Scientist: The target is the CXXX repeat peptide modification system protein from Tissierella carlieri, or possibly one domain of it: MWKLNGEEFKEIEDLFEKKIALKNLTKIVDADNQKLYDKLIKYYSKTVHQFNFWWDNMVKKYNWEMNN

The starting antibody Fv, numbered sequentially along each chain, is: VH: EVKLEESGGGLVQPGGSMKLSCAASGFKSNPVFYDWVRQSPEKGLEWVAEIEGLSDSQATNYAESVKGRFTISRDDSRSVVYLQMNNLKPEDTGIYYCTGNNLRYWGQGTTLTVSS VL: DIVLTQSPASLAVSLGQRATISCRASESVTYGGLSFLNWFQQKAGQPPKFLIYAASKLFSGVPARFSGSGSGTDFSLIIHPVEEDDTAVYFCQQSLTDPPTFGGGTKLEIK

Co-folded model of the target and the binder:
Amino acid sequence: MWKLNGEEFKEIEDLFEKKIALKNLTKIVDADNQKLYDKLIKYYSKTVHQFNFWWDNMVKKYNWEMNN
Amino acid sequence: EVKLEESGGGLVQPGGSMKLSCAASGFKSNPVFYDWVRQSPEKGLEWVAEIEGLSDSQATNYAESVKGRFTISRDDSRSVVYLQMNNLKPEDTGIYYCTGNNLRYWGQGTTLTVSS
Amino acid sequence: DIVLTQSPASLAVSLGQRATISCRASESVTYGGLSFLNWFQQKAGQPPKFLIYAASKLFSGVPARFSGSGSGTDFSLIIHPVEEDDTAVYFCQQSLTDPPTFGGGTKLEIK
Repeated sequence: MWKLNGEEFKEIEDLFEKKIALKNLTKIVDADNQKLYDKLIKYYSKTVHQFNFWWDNMVKKYNWEMNN
Repeated sequence: EVKLEESGGGLVQPGGSMKLSCAASGFKSNPVFYDWVRQSPEKGLEWVAEIEGLSDSQATNYAESVKGRFTISRDDSRSVVYLQMNNLKPEDTGIYYCTGNNLRYWGQGTTLTVSS
Repeated sequence: DIVLTQSPASLAVSLGQRATISCRASESVTYGGLSFLNWFQQKAGQPPKFLIYAASKLFSGVPARFSGSGSGTDFSLIIHPVEEDDTAVYFCQQSLTDPPTFGGGTKLEIK
């Protein structure tokens, strides 16, 4: 009987908040500062990938624990 | 010079379908974000949909009023954005604007009229 | 949804004078010291044009007679000195909380 622990919830919650924050920064960074904008987009893209990976893993793990 | 050029608007009956296109040019690189925004006398300016263009992700987001009926998509090799609109209602009537880079750049708009 | 209420609905301002347009948000659009409040100008028969972002930053090519201020829920667009070319409808727009929302517009006439 293994359930999602508080550490796992905190980790995905932190990734979600980071994703939202980085997306919000794309709305206020001067688009003509191409160097800064490109760096922000790179970090945003990485964070989106990390979030999607962790989300998929949590869905799989949750379904397994519910079936056992 | 940045240009966004919408097309595909017209007259359609309630329950019908229409596909809008937006040709983008003059950007230094493809915008990561494109949005559709519509305007009508009754509701003013109303955000409709957003699409992200990340290397392995094209996440979409929709206004609640159009969710399930409208689909935004993009083809970055052709620099085109689309809005497929199904099950159209009279309240969807308005001018539809294609926008790029977080609403910084706007096309001229294309008019959709949903009426019997 | 965050509702943006603009006031006045319309105003007439003499050439060379100051126009002040107000935008009030139903919830804060400021987070982490950053205000996600934009201003647009729309002239008759044209699409909206992006003027100001982050409450006070001018977009490229926007004349310095436009300025923005405010934080939290209360924001202002200031045009000083007004010119004949400034006749338009002005919209505020928030981008902090999905869905992005627009104010109802303020019509400015030069008289």

Colleague: All structures and changes in binding here are computed predictions, unconfirmed by measurement.

Scientist: The first round changes heavy-chain asparagine 102 to histidine, light-chain leucine 34 to phenylalanine and light-chain serine 95 to aspartate. What happens?

Colleague: Asn102 and Ser95 start against the target's Lys27, and Leu34 against its Ile28. The trio is predicted to boost binding and becomes the incumbent. The earlier contacts persist, while His102 also touches and hydrogen-bonds to the target's Thr26. That may explain the gain, though no substitution is tested alone.

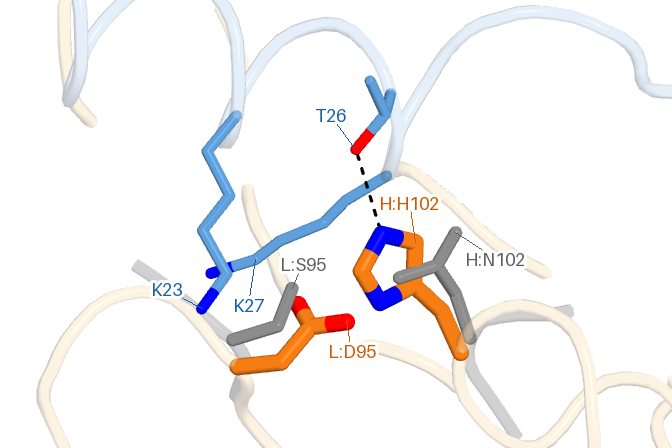
Heavy-chain asparagine 102 to histidine and light-chain serine 95 to aspartate near target Lys23, Thr26 and Lys27, with old side chains gray, new ones orange and target residues blue. Dashes in these pictures mark polar contacts in a single prediction; a bond that most other predictions lack is treated as absent in the text.

Scientist: What about heavy-chain valine 32 to isoleucine and phenylalanine 33 to threonine?

Colleague: Val32 rests on the target's Ile41, and Phe33 on its Lys23, Thr26 and Tyr44. The pair is predicted to diminish binding sharply. Neither replacement keeps a stable contact, and threonine is probably too small to cover the surface the ring did.

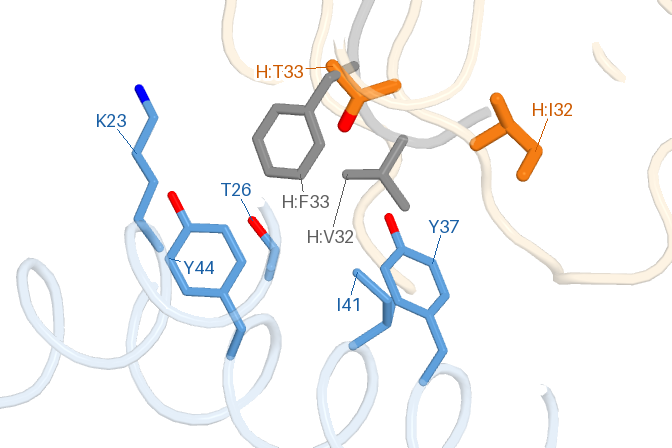
Heavy-chain valine 32 to isoleucine and phenylalanine 33 to threonine, with target Lys23, Thr26, Tyr37, Ile41 and Tyr44.

Scientist: Take heavy-chain histidine 102 to glutamate and light-chain aspartate 95 to glutamine.

Colleague: Both incumbent residues touch the target's Lys27, and His102 also engages its Thr26. Predicted binding is greatly diminished. Gln95 keeps the same contacts, but Glu102 retains only the hydrogen bond to Thr26, and heavy-chain Phe33 loses that residue. A hydrogen bond apparently cannot replace a ring's close fit.

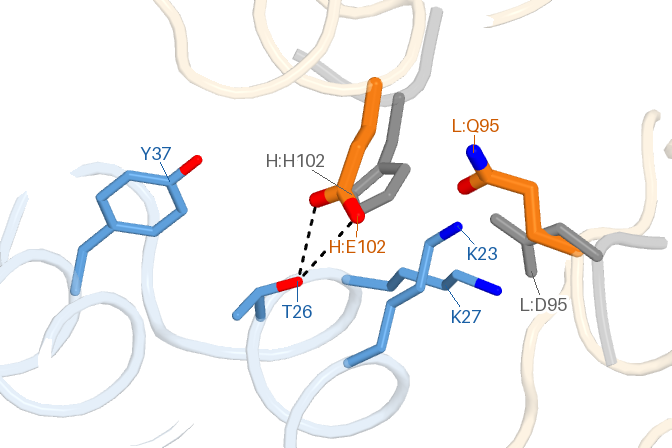
Heavy-chain histidine 102 to glutamate and light-chain aspartate 95 to glutamine, with target Lys23, Thr26, Lys27 and Tyr37.

Scientist: And heavy-chain leucine 54 to glutamine and aspartate 56 to asparagine, with light-chain serine 60 to glycine?

Colleague: Leu54 lies across the target's Tyr44, Ser45 and Val48, while Asp56 and Ser60 hydrogen-bond to its His49 and Asp32, respectively. This set is predicted to diminish binding. Gln54 and Gly60 disengage, and Asn56 shifts to Tyr44 and Ser45. Losing leucine's hydrophobic cover is a plausible cause.

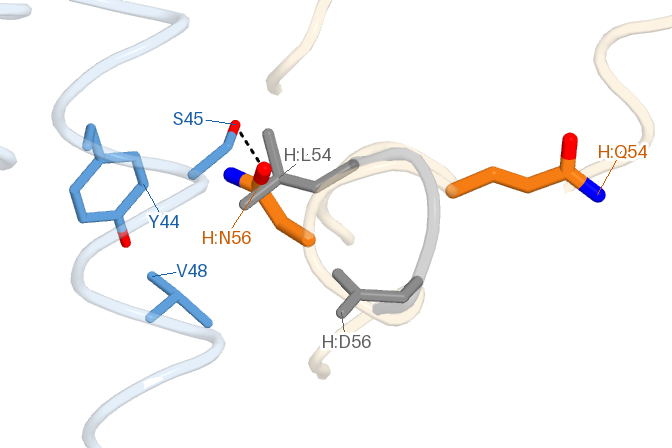
Heavy-chain leucine 54 to glutamine and aspartate 56 to asparagine near target Tyr44, Ser45 and Val48, with the old binder overlaid on the new pose.

Scientist: How do heavy-chain lysine 28 to phenylalanine and light-chain alanine 54 to tyrosine fare?

Colleague: Lys28 only grazes the target's Gln34, and Ala54 sits against its Ile28. Together they are predicted to diminish binding. Phe28 settles onto Gln34, but Tyr54 hardly reaches Ile28, and light-chain Ser60 loses its hydrogen bond. Tyrosine may fit poorly where alanine was.

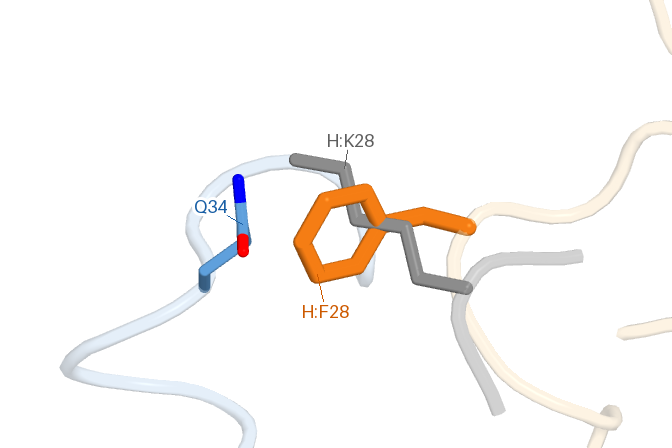
Heavy-chain lysine 28 to phenylalanine, with target Gln34.

Scientist: Consider heavy-chain phenylalanine 33 to aspartate and asparagine 101 to valine.

Colleague: Phe33 spans the target's Lys23, Thr26 and Tyr44, whereas Asn101 just brushes its Tyr37. The prediction is heavily diminished binding. Val101 stays peripheral and Asp33 holds nothing, again suggesting that a short polar side chain cannot do the ring's job.

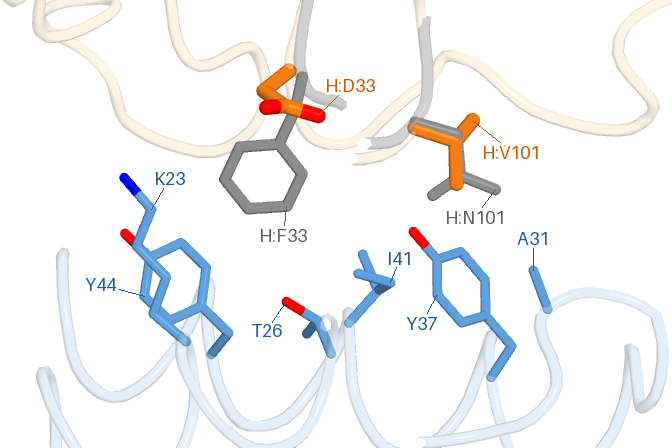
Heavy-chain phenylalanine 33 to aspartate and asparagine 101 to valine, with target Lys23, Thr26, Ala31, Tyr37, Ile41 and Tyr44.

Scientist: What comes of heavy-chain lysine 28 to serine, plus light-chain aspartate 95 to serine and proline 99 to serine?

Colleague: Lys28 skims the target's Gln34, Asp95 touches its Lys27 and bonds to it through the backbone, and Pro99 has no lasting contact. Predicted binding is essentially unchanged, so the incumbent stays. Ser28 and Ser99 sit clear of the target. Ser95 keeps the backbone hydrogen bond, which needs no particular side chain.

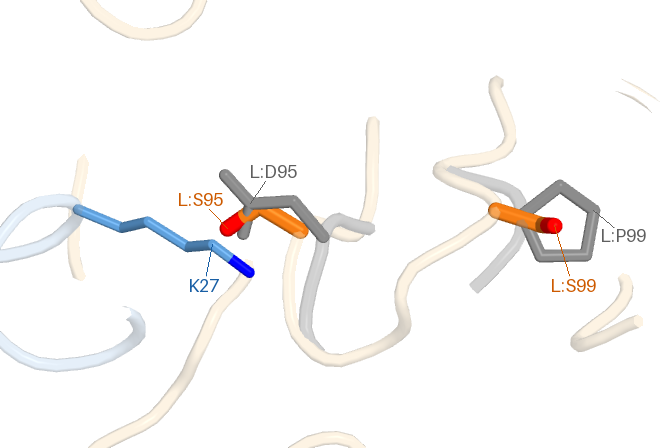
Light-chain aspartate 95 to serine and proline 99 to serine, with target Lys27.

Scientist: Suppose light-chain aspartate 95 to serine comes with light-chain tyrosine 31 to glycine.

Colleague: Asp95 meets the target's Lys27, while Tyr31 has no regular partner there. Binding is predicted to hold level. Ser95 again preserves the backbone bond, and Gly31 makes no contact. Removing a ring seems to cost little when it covers none of the target.

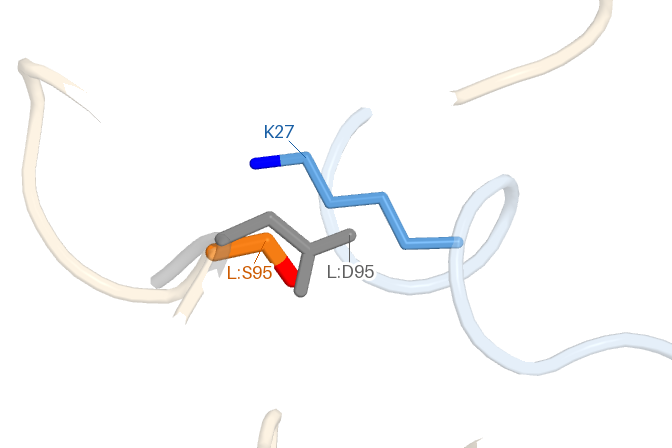
Light-chain aspartate 95 to serine, with target Lys27.

Scientist: Next are heavy-chain aspartate 56 to tyrosine and arginine 104 to glycine, with light-chain phenylalanine 36 to tyrosine.

Colleague: Asp56 hydrogen-bonds to the target's His49, Arg104 to its Lys27 backbone, and Phe36 nestles against its Asn24, Lys27 and Ile28. These substitutions are predicted to diminish binding severely. The complex cannot be placed reliably, so new contacts are unknown. Removing the arginine or crowding in a hydroxyl could hurt, but that is conjecture.

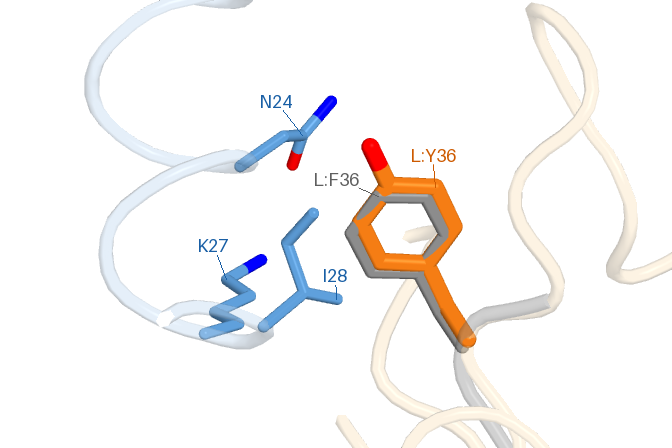
Light-chain phenylalanine 36 to tyrosine near target Asn24, Lys27 and Ile28, with the variant overlaid on the earlier design's pose.

Scientist: What about heavy-chain histidine 102 to glutamine and light-chain tyrosine 53 to histidine?

Colleague: His102 covers the target's Thr26 and Lys27, and Tyr53, a framework residue, its Ile28 and Asp30. Binding is predicted to diminish, even though His53 adds hydrogen bonds to the target's backbone at Lys27 and Ala31. Like glutamate earlier, Gln102 bonds to Thr26 but lets go of Lys27, hinting that histidine's shape matters.

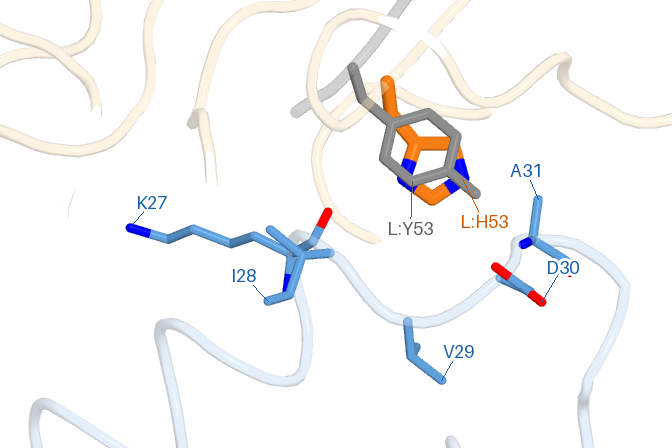
Light-chain tyrosine 53 to histidine, with target Lys27, Ile28, Val29, Asp30 and Ala31.

Scientist: In the light chain, take phenylalanine 34 to aspartate, phenylalanine 59 to tyrosine and aspartate 95 to glycine.

Colleague: Phe34 touches the target's Ile28, Asp95 its Lys27, and Phe59 nothing consistently. No real change in binding is predicted. Asp34 still meets Ile28, Tyr59 reaches the target's Ala31, and even Gly95 keeps the backbone bond. Positions 34 and 95 look tolerant, though gains could be masking losses.

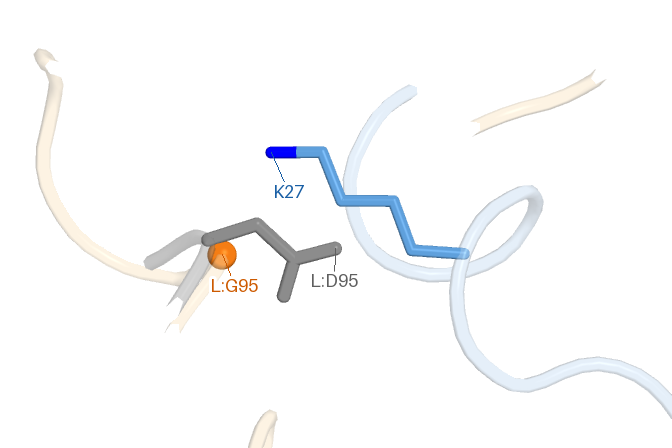
Light-chain aspartate 95 to glycine, with target Lys27.

Scientist: And light-chain tyrosine 53 to lysine with alanine 54 to leucine?

Colleague: Both lean on the target's Ile28, and Tyr53 also on its Asp30. Predicted binding stays about even. Lys53 forms a salt bridge with Asp30 and a hydrogen bond to Ile28's backbone, perhaps offsetting the lost ring. Leu54 keeps hold of Ile28, which tyrosine scarcely did.

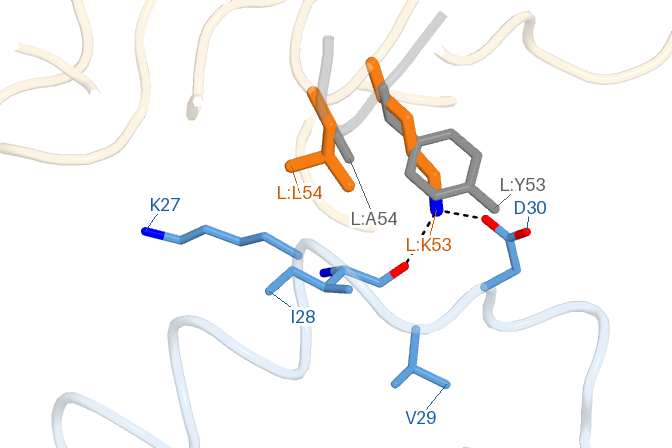
Light-chain tyrosine 53 to lysine and alanine 54 to leucine, with target Lys27, Ile28, Val29 and Asp30.

Scientist: How about heavy-chain valine 32 to proline and phenylalanine 33 to tryptophan?

Colleague: Val32 contacts the target's Ile41, and Phe33 its Lys23, Thr26 and Tyr44. The pair is predicted to diminish binding, though less than the earlier substitutions at 33. Trp33 keeps those contacts and hydrogen-bonds to the target's Tyr37, but Pro32 loses Ile41. An aromatic ring seems to preserve the patch, and the cost could come from either proline or tryptophan's bulk.

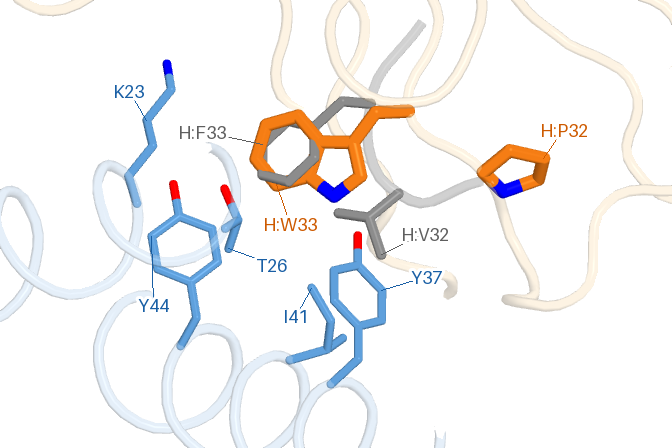
Heavy-chain valine 32 to proline and phenylalanine 33 to tryptophan, with target Lys23, Thr26, Tyr37, Ile41 and Tyr44.

Scientist: This round has heavy-chain aspartate 56 to glycine and asparagine 101 to lysine, plus light-chain tyrosine 31 to serine.

Colleague: Asp56 bonds to the target's His49, Asn101 brushes its Tyr37, and Tyr31 stands apart. Binding is predicted to remain much the same. Gly56 gives up the bond, Lys101 stays marginal and Ser31 makes no contact. Either that bond matters little, or new heavy-chain contacts with the target's Asp32 and Gln34 compensate.

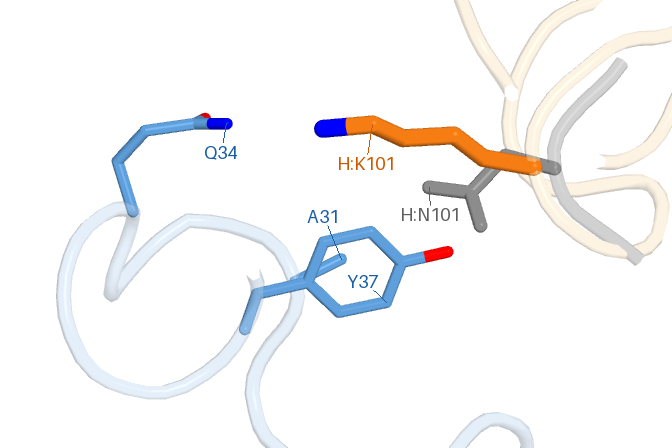
Heavy-chain asparagine 101 to lysine, with target Ala31, Gln34 and Tyr37.

Scientist: What of heavy-chain glutamate 50 to methionine and serine 57 to leucine?

Colleague: Glu50 forms a salt bridge with the target's Lys23, and Ser57 skims its Val48 and Asn52. The prediction is no appreciable change. Met50 only grazes Lys23, while Leu57 rests against the target's His49, so the new packing may balance the lost charge pair.

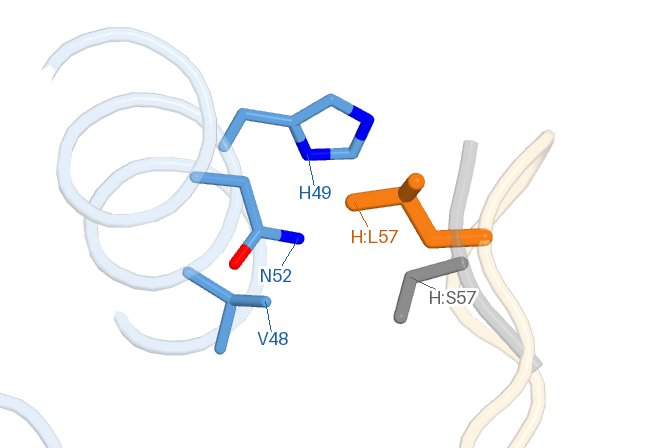
Heavy-chain serine 57 to leucine, with target Val48, His49 and Asn52.

Scientist: Now take heavy-chain serine 55 to aspartate and arginine 104 to histidine, with light-chain serine 60 to aspartate.

Colleague: Ser55 lightly touches the target's Ser45, Arg104 bonds to its Lys27 backbone, and Ser60 to its Asp32. Diminished binding is predicted. Asp55 remains marginal, the shorter His104 loses the backbone bond, and Asp60 puts a negative charge beside Asp32. Both the lost bond and the repulsion probably contribute.

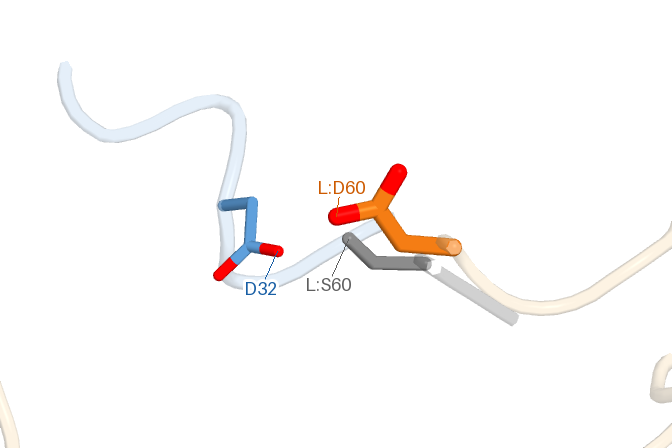
Light-chain serine 60 to aspartate, with target Asp32.

Scientist: And heavy-chain phenylalanine 33 to glutamate, with light-chain phenylalanine 34 to serine and serine 60 to alanine?

Colleague: Phe33 covers the target's Lys23, Thr26 and Tyr44, Phe34 meets its Ile28, and Ser60 bonds to its Asp32. This combination is predicted to diminish binding steeply. Ser34 still touches Ile28, Ala60 loses the bond, and Glu33 forms a salt bridge with Lys23. Other rounds tolerate losing Phe34 or Ser60's bond, so the missing heavy-chain ring is the likeliest cause.

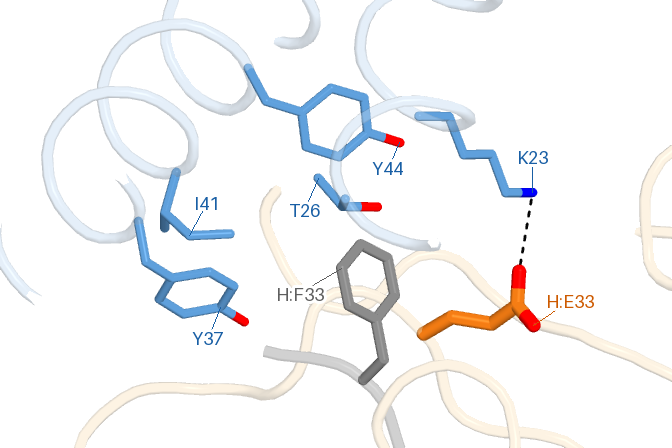
Heavy-chain phenylalanine 33 to glutamate, with target Lys23, Thr26, Tyr37, Ile41 and Tyr44.

Scientist: What happens with heavy-chain tyrosine 34 to methionine and light-chain phenylalanine 34 to proline?

Colleague: Tyr34 has no persistent target contact, and Phe34 lies against the target's Ile28. The pair is predicted to boost binding and becomes the incumbent. Met34 stays off the target and Pro34 keeps Ile28. Heavy-chain Phe33 now reaches the target's Ile41, and light-chain Tyr53 touches its Ala31 and bonds to that backbone. The benefit may be indirect, through loop positioning, and neither substitution can take sole credit.

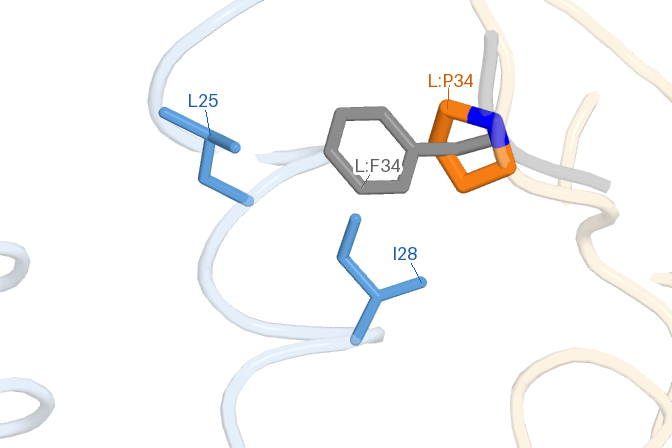
Light-chain phenylalanine 34 to proline, with target Leu25 and Ile28.

Scientist: Which design is best overall?

Colleague: This last one, which carries heavy-chain Met34 and His102 with light-chain Pro34 and Asp95. It is predicted to boost binding greatly over the start, although confidence in its interface is moderate. Its sequence is: VH: EVKLEESGGGLVQPGGSMKLSCAASGFKSNPVFMDWVRQSPEKGLEWVAEIEGLSDSQATNYAESVKGRFTISRDDSRSVVYLQMNNLKPEDTGIYYCTGNHLRYWGQGTTLTVSS VL: DIVLTQSPASLAVSLGQRATISCRASESVTYGGPSFLNWFQQKAGQPPKFLIYAASKLFSGVPARFSGSGSGTDFSLIIHPVEEDDTAVYFCQQDLTDPPTFGGGTKLEIK

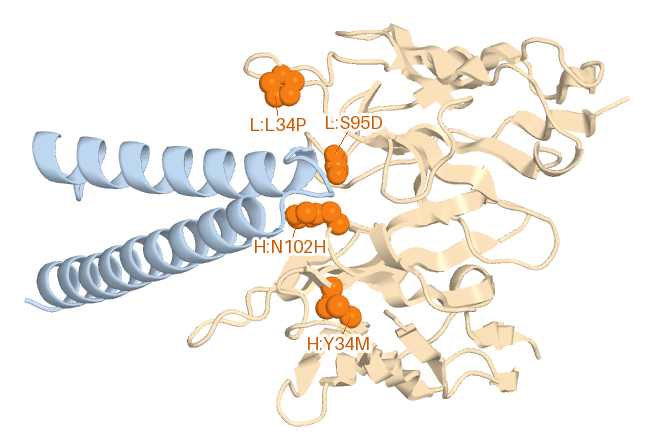
The whole final complex, with the target pale blue, the binder pale orange and side chains that differ from the start as orange spheres.

Scientist: So what does this target want from a binder?

Colleague: The predictions favor close packing against its helices. In the heavy chain, that means an aromatic at 33, preferably phenylalanine, over the target's Lys23, Thr26, Ile41 and Tyr44, with Val32 alongside. They also favor His102 against its Thr26 and Lys27, Leu54 across its Tyr44, Ser45 and Val48, and Arg104 reaching its Lys27 backbone. In the light chain, Pro34, Phe36, Tyr53 and Ala54 surround the target's Ile28, while position 95 supplies a backbone bond with various side chains.

Since the substitutions come in groups, individual preferences remain inferences. The predictions argue against small or acidic residues at heavy-chain 33, glutamate or glutamine at heavy-chain 102, tyrosine at light-chain 54 and negative charge beside the target's Asp32. Above all, they discourage trading a well-seated ring for a lone hydrogen bond or salt bridge in the heavy-chain core of the interface.